A binder for spore coat protein I of Clostridium botulinum strain CFSAN001627 faces a surface of mixed chemistry. At this largely helical site, aromatic rings and aliphatic groups lie among lysines, glutamates and asparagines. The problem is to cover the nonpolar parts while leaving their polar neighbors with suitable partners or access to water.

The target sequence, which may be one domain of the protein, is: MDNNDIWVIDFDKCKYDYCALDISYCLRRLLRRDGTKWNVELTINFLNQYEKYNTLTIDDYKYILSYLAFPQKYWKISRDYYANISKCNKKAFMSLIEKAVVQHEDQLTFARKFTEYIEFKFGVKL

The starting binder is a nanobody of 126 residues: QVQLQESGGGLVQAGGSLRLSCAASGNTEGIILMGWYRQAPGKERELVASIDRSGRKNYADSVKGRFTISRDNAKNTVYLQMNSLKPEDTAVYYCAAMKLEYDGTNPDDSRLKTYWGQGTQVTVSS

In silico complex, binder last:
């Protein structure tokens, strides 16, 4: 039910500009939804549908992987820590990092699997 | 389980042609990418050509213009037409398929599994 509807809806929302950035932004929003849990199949199916009409190069795939694998929560937490390092409660900061690590497990698993797909598809090692 | 059966290898003189076939059988639903890899003695296995569900093809630089990958979806079969063969094309050629699988109990487990054939020898004499 949801997978087929999600594919159609999300493709339509991203249809007007097919650059790697717009694809990455659309996929990130989909993959962050609780119901998707960073499902790599969703990404591969989306890209396969897109590639029926447009070619994506290995550089496009590398861009998309890098964008989706970027640990945005860690970046925001780290940025806030360094901005207040002289006043920071380090134990409270480590607790926030520990919680963010748990929340990123799905993203890390996605990144590893999507990397494997790209490596097979293009015959490269990233 | 997926079984891959290669055929069409053999001995051919330089400048000649061969056509490799790879028939996929078993539980083939979920195959997202198929391709041909080769391994010459003492060398690492390398991509020759791949084809995904969208029909997008990728080739190693060393074979572009000489080799063509194609697919017959009705037969779950992938072909590699090899023209203008050179002695450096001598290798064992492996069919490979990448499949999305679930363990049946956890949809969060994204499972990319690669299946390999037993390989077929291609020998190109001077």
């Amino acid at each position: 039910m949801d997978n087929n509807d999600i594919w159609v809806i999300d493709f339509d929302k991203c249809k007007y500009d097919y650059c790697a950035l717009d694809i990455s932004y659309c996929l990130r929003r989909l993959l962050r939804r609780d119901g998707t849990k960073w499902n790599v199949e969703l990404t591969i199916n989306f890209l396969n549908q897109y590639e029926k009409y447009n070619t994506l190069t290995i550089d496009d795939y590398k861009y998309i992987l890098s964008y989706l694998a970027f640990p945005q929560k860690y970046w925001k937490i780290s940025r806030d820590y360094y901005a207040n390092i002289s006043k920071c409660n380090k134990k409270a900061f480590m607790s926030l990092i520990e919680k963010a690590v748990v929340q990123h497990e799905d993203q890390l698993t996605f990144a590893r699997k999507f990397t494997e797909y790209i490596e097979f598809k293009f015959g490269v090692k990233l | 389980q997926v079984q891959l059966q290669e055929s069409g290898g053999g001995l051919v003189q330089a400048g000649g042609s061969l056509r490799l076939s790879c028939a996929a059988s078993g539980n083939t639903e979920g195959i997202i990418l198929m391709g041909w890899y080769r391994q010459a003695p003492g060398k690492e296995r390398e991509l020759v050509a791949s084809i995904d569900r969208s029909g997008r093809k990728n080739y190693a630089d060393s074979v572009k213009g000489r080799f063509t990958i194609s697919r017959d979806n009705a037969k779950n079969t992938v072909y590699l037409q090899m023209n203008s063969l050179k002695p450096e094309d001598t290798a064992v050629y492996y069919c490979a398929a990448m499949k999305l699988e679930y363990d049946g109990t956890n949809p969060d487990d994204s499972r990319l599994k690669t299946y390999w054939g037993q390989g077929t020898q291609v020998t190109v004499s001077s």

Residues are numbered sequentially along each chain, without an antibody numbering scheme, and CDR1, CDR2 and CDR3 are the nanobody's variable loops. All structures and binding effects here, however plausible, are computed rather than measured. Each variant is made from the running best and compared with it.

## Isoleucine at position 108

The first variant has isoleucine in place of Asp108, a CDR3 residue that rests against the target's Lys37 and forms a salt bridge with it. The prediction is essentially unchanged, and the starting design remains the running best. The isoleucine only grazes the target's Lys113. The salt bridge seems to be worth little, perhaps because water competes well for exposed charges.

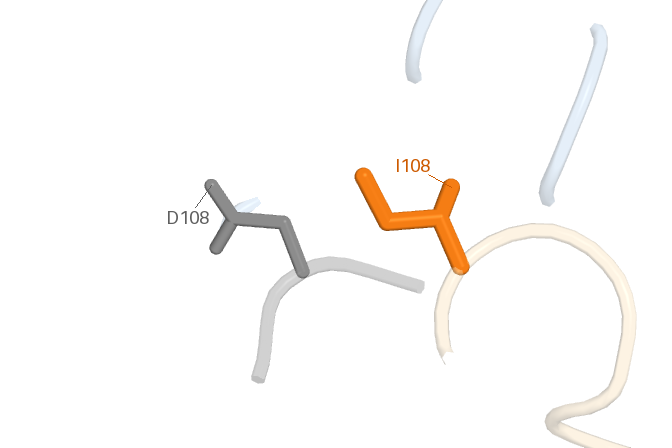
Isoleucine in place of Asp108, with the old binder laid onto the new pose; close-ups show old side chains in gray, new ones in orange and target residues in blue, though none is near enough to draw here. Dashes in these pictures mark polar contacts in a single prediction; some don't hold up in repeat predictions, and the text doesn't count them.

## Tyrosine at position 54

In CDR2, tyrosine goes in place of Ser54, which touches the target's Asn48 and Lys52. Expected affinity stays about the same, so serine is retained. The tyrosine keeps those neighbors and hydrogen-bonds to the target's Gln49, while the binder's Arg53 gains a hydrogen bond to the target's Asn48. The binder's Arg56, however, now lies near the like-charged Lys121 of the target, and these effects may cancel.

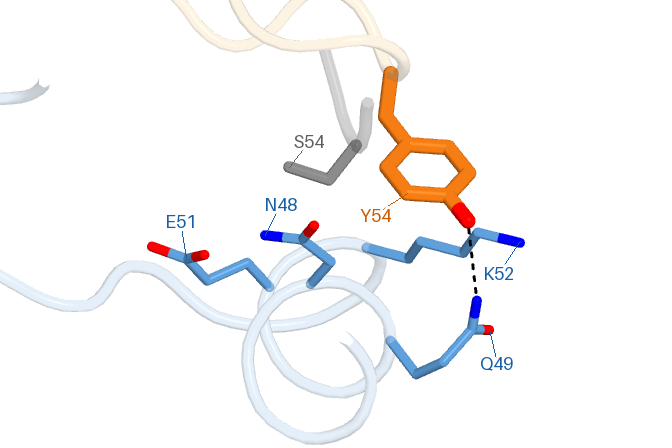
Tyrosine in place of Ser54, with the target's Asn48, Gln49, Glu51 and Lys52.

## Isoleucine at position 100

This variant carries isoleucine in place of Leu100, a CDR3 residue lying against the target's Glu41. The replacement is predicted to stabilize the complex, and the variant becomes the running best. Isoleucine touches the same glutamate, so the contacts do not explain the gain. Its branch close to the backbone may steady the loop or fit the glutamate's methylene groups more closely.

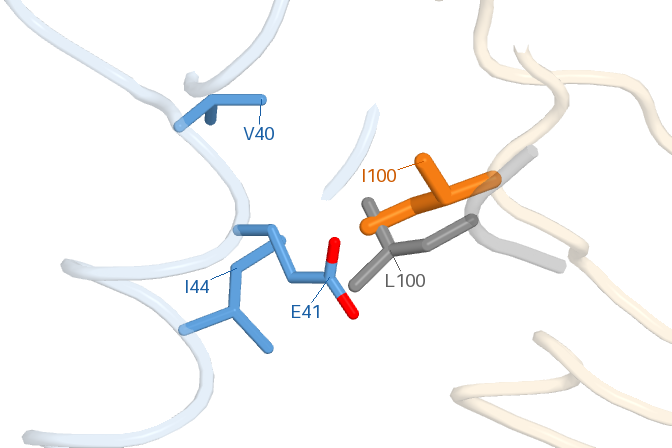
Isoleucine in place of Leu100, with the target's Val40, Glu41 and Ile44.

## Tyrosine at 53 and serine at 100

Here tyrosine stands in place of Arg53 in CDR2, and serine in place of Ile100 in CDR3. In the running best, the arginine forms a salt bridge with the target's Glu41 and a hydrogen bond with its Asn45, while the isoleucine leans on Glu41. The variant comes out behind in the prediction and is set aside.

The tyrosine keeps the bond to Asn45 and lies against Asn45 and Asn48, and the serine touches and hydrogen-bonds to Glu41. The salt bridge is gone, as are hydrogen bonds from the binder's Arg56 to the target's Glu51, Asn54 and Thr55. Glu41 may prefer a positive partner and nonpolar cover, but the two replacements cannot be judged separately.

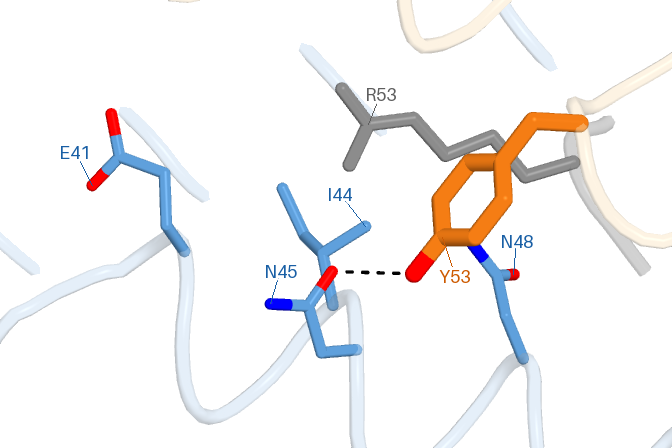
Tyrosine in place of Arg53, with the target's Glu41, Ile44, Asn45 and Asn48.

## Proline at position 108

Next comes proline in place of Asp108, which in the running best still touches the target's Lys37. This variant is expected to be a stronger binder and takes over as the running best. The proline makes no lasting contact with the target. Instead, the binder's neighboring Pro107 settles against Lys37, its Tyr102 gains a hydrogen bond to the target's Asn39, and its Arg56 switches hydrogen-bond partners. Since isoleucine here made no difference, removing the charge is unlikely to be the whole reason. Proline restricts the backbone and may hold CDR3 in a shape suited to the site.

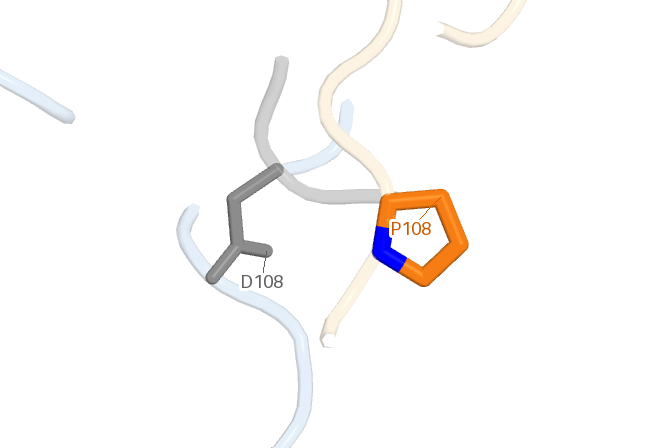
Proline in place of Asp108, with the old binder laid onto the new pose and no target residue near enough to draw.

## Isoleucine at position 28

In CDR1, isoleucine is put in place of Thr28, which has no persistent contact with the target. The two designs are about level in the prediction, and threonine stays. The isoleucine also fails to engage the target, so its added nonpolar surface probably has nothing to cover. The binder's Arg56 returns to its earlier partners with no evident effect.

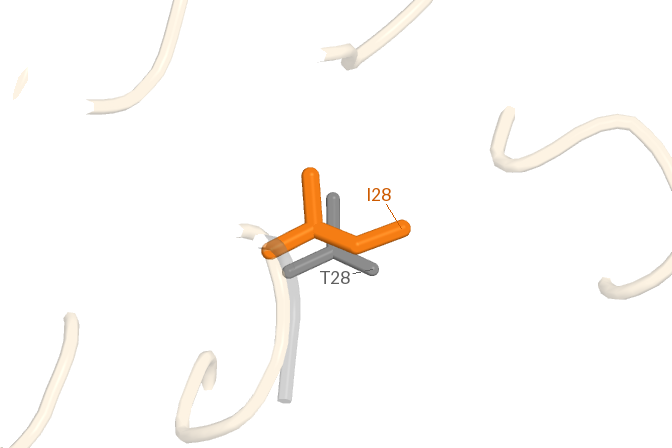
Isoleucine in place of Thr28, with no target residue near enough to draw.

## Leucine at positions 32 and 98

This variant combines leucine in place of Ile32 in CDR1 with leucine in place of Met98 in CDR3. The isoleucine contacts the target's Ile44 and Tyr117, and the methionine its Tyr117 and Phe120. Together the replacements are expected to enhance affinity, and both pass into the running best.

Each leucine keeps its predecessor's partners. Elsewhere, the binder's Ser50 comes to rest against the target's Lys121, and its Arg56 exchanges a salt bridge with Glu51 for hydrogen bonds to the target's backbone. A closer fit around Tyr117 is a plausible reason for the gain, although this variant alone cannot assign it to either leucine.

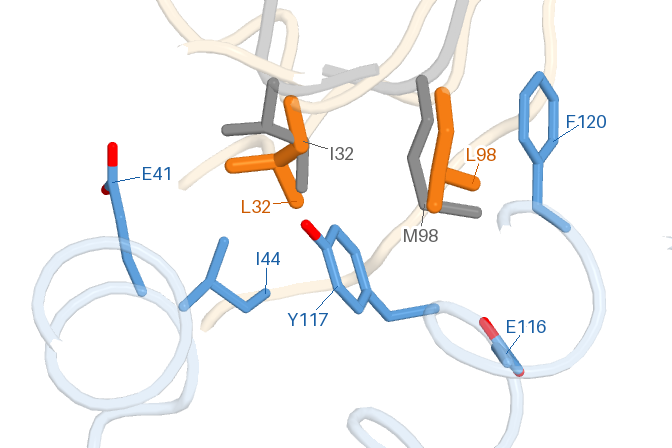
Leucine in place of both Met98 and Ile32, with the target's Glu41, Ile44, Glu116, Tyr117 and Phe120.

## Glutamate at position 56

Glutamate in place of Arg56 reverses the charge of a CDR2 residue that hydrogen-bonds to the backbone of the target's Glu51 and Asn54. Predicted binding hardly moves, and arginine is kept. The glutamate merely brushes the target's Glu51, Thr55 and Lys121, while the binder's Asp52 gains a hydrogen bond to the target's Asn48. The arginine's bonds, which shift from model to model, appear to contribute little.

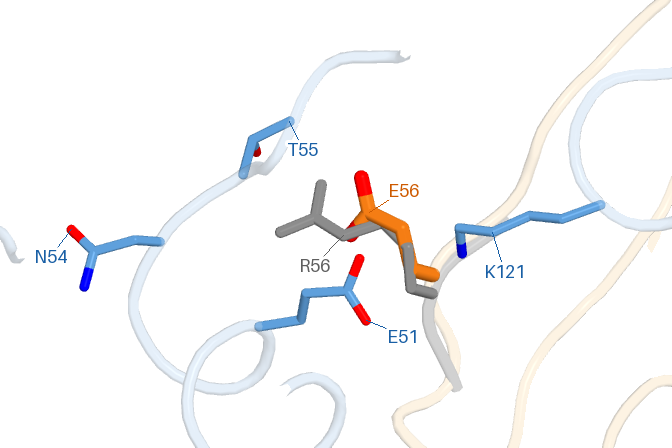
Glutamate in place of Arg56, with the target's Glu51, Asn54, Thr55 and Lys121.

## Valine at position 56

Valine in place of Arg56 removes the group that bonds to the target's backbone at Glu51 and Asn54. The variant is expected to bind about as well as the running best and is not adopted. Valine lies against Glu51. The binder's Ser54 and Asn58 gain hydrogen bonds to the target's backbone, while its Tyr102 loses the one to Asn39. Small adjustments nearby may make up for the arginine.

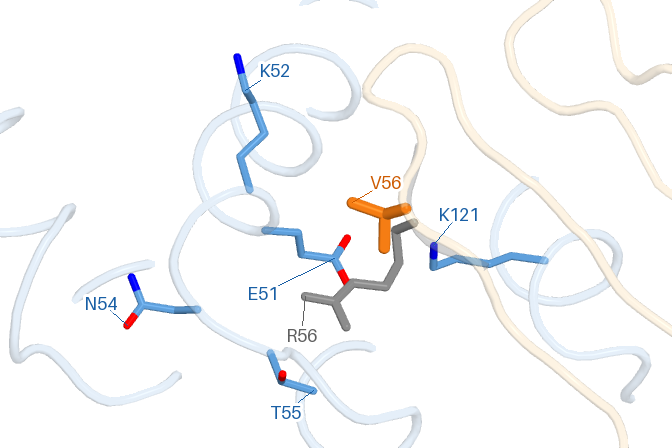
Valine in place of Arg56, with the target's Glu51, Lys52, Asn54, Thr55 and Lys121.

## Phenylalanine at position 32

This variant has phenylalanine in place of Leu32, which contacts the target's Ile44 and Tyr117. The replacement is predicted to destabilize the complex severely, so leucine stays. The ring touches Ile44 but loses Tyr117. The binder's Arg53 also loses its salt bridge with the target's Glu41, and its Ser50 no longer rests against Lys121. A broad, rigid ring probably fits this space poorly and disturbs the surrounding interface.

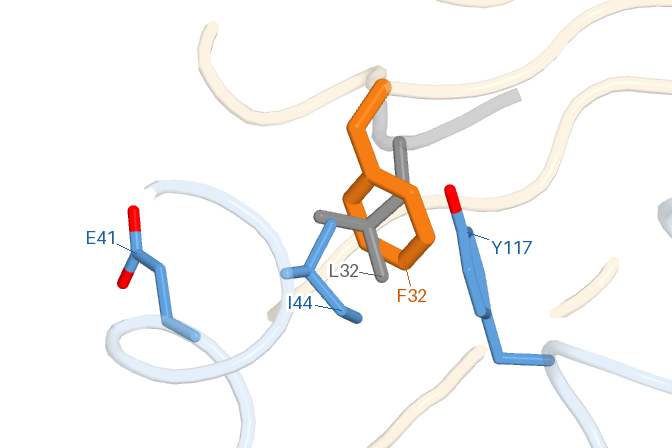
Phenylalanine in place of Leu32, with the target's Glu41, Ile44 and Tyr117.

## Isoleucine at 32 and tryptophan at 102

Isoleucine returns in place of Leu32, together with tryptophan in place of Tyr102 in CDR3. The leucine touches the target's Ile44 and Tyr117, and the tyrosine hydrogen-bonds to its Asn39 and Glu41. The variant is expected to be a much weaker binder, and neither replacement is kept.

Isoleucine holds the same partners, but tryptophan finds no stable contact. The binder's Arg53 loses its salt bridge with Glu41, and its Ser110 loses a hydrogen bond to the target's Lys113. Loss of the tyrosine hydroxyl is a likely contributor, though the change at position 32 may share the cost.

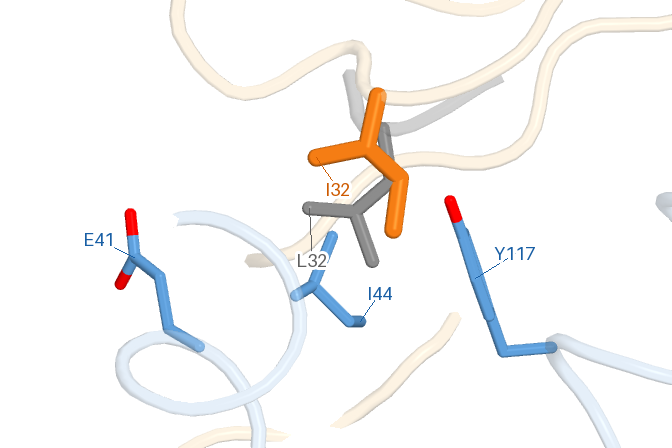
Isoleucine in place of Leu32, with the target's Glu41, Ile44 and Tyr117.

## Isoleucine at position 56

With isoleucine in place of Arg56, the side chain again cannot bond to the backbone of the target's Glu51 and Asn54. Expected affinity is little altered, and the running best stands. Like valine, isoleucine leans on Glu51, and the binder's Ser54 hydrogen-bonds to the backbone of the target's Asn48. Positive, negative and nonpolar residues all fare alike here, which suggests a tolerant edge of the interface.

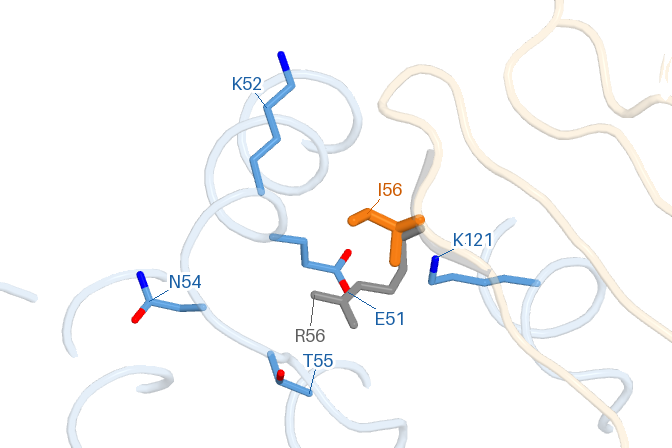
Isoleucine in place of Arg56, with the target's Glu51, Lys52, Asn54, Thr55 and Lys121.

## Methionine at position 98

Methionine in place of Leu98 restores the original residue at a position touching the target's Tyr117 and Phe120. The variant comes out neither ahead nor behind in the prediction, and leucine is retained. Methionine contacts both rings and also reaches the target's Glu116. Because the two side chains seem interchangeable, the earlier gain from the pair of leucines probably comes mainly from Leu32.

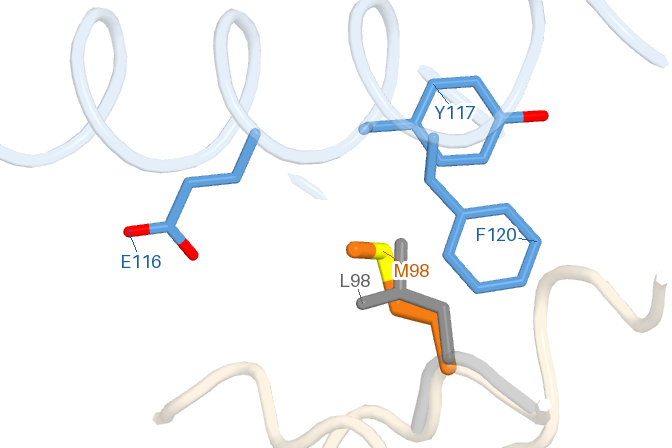
Methionine in place of Leu98, with the target's Glu116, Tyr117 and Phe120.

## Aspartate at position 112

In CDR3, aspartate goes in place of Leu112, which lies against the target's Lys113 and Glu116. The replacement is expected to reduce affinity sharply and is dropped. Aspartate still touches Lys113, but its charge sits close to that of Glu116, and the binder's Asp109 loses its salt bridge with Lys113. Repulsion and lost nonpolar contact probably outweigh any attraction to the lysine.

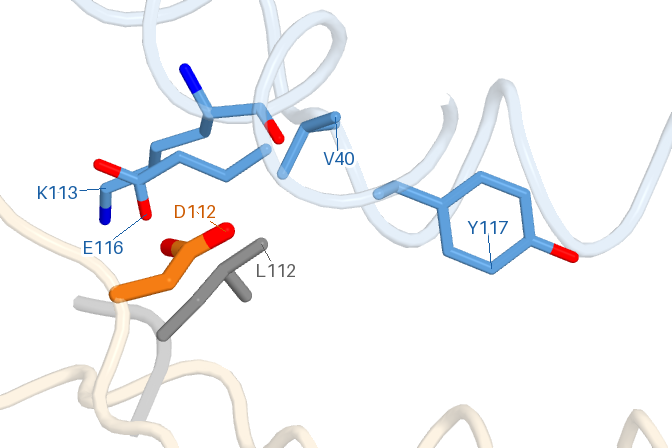
Aspartate in place of Leu112, with the target's Val40, Lys113, Glu116 and Tyr117.

## Methionine at position 111

This variant has methionine in place of Arg111, a CDR3 residue that only skims the target's Lys113. No appreciable change in binding is predicted, and arginine stays. Methionine touches Lys113 just as lightly, so the position seems too peripheral for its charge to matter much.

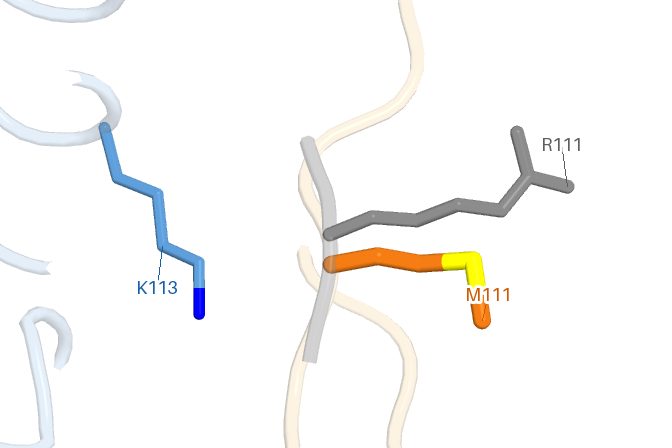
Methionine in place of Arg111, with the target's Lys113.

## The resulting design and its site

The best design overall carries Leu32, Leu98, Ile100 and Pro108. It comes out far ahead of the starting nanobody in the prediction, and its interface is modelled with confidence.

Its sequence is: QVQLQESGGGLVQAGGSLRLSCAASGNTEGILLMGWYRQAPGKERELVASIDRSGRKNYADSVKGRFTISRDNAKNTVYLQMNSLKPEDTAVYYCAALKIEYDGTNPPDSRLKTYWGQGTQVTVSS

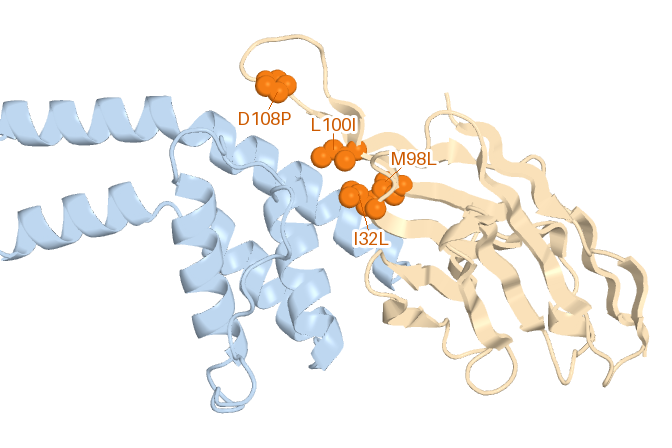
The whole final complex, with the target in pale blue, the binder in pale orange and the side chains that differ from the start as orange spheres.

The predictions favor a well-fitted nonpolar cover for the target's Ile44, Tyr117 and Phe120, with leucine at binder position 32 and leucine or methionine at 98. The binder's Leu33, Tyr37, Leu47, Ser50, Asp52, Asn58, Ala96 and Thr114 complete the modelled contact along the target's Tyr117 to Gly123, but their preferences are untested.

Around the target's Glu41, the favored arrangement is isoleucine at binder position 100, with Arg53 supplying a positive charge and Tyr102 a hydroxyl, although the evidence for those two comes from paired replacements. Leucine at 112 suits the target's Lys113 and Glu116, and proline at 108 appears to help through loop shape. Binder positions 28, 54, 56 and 111 accept the replacements tried without predicted gain. The predictions argue most strongly against a bulky ring at 32, a negative charge at 112, and the pairing of isoleucine at 32 with tryptophan at 102.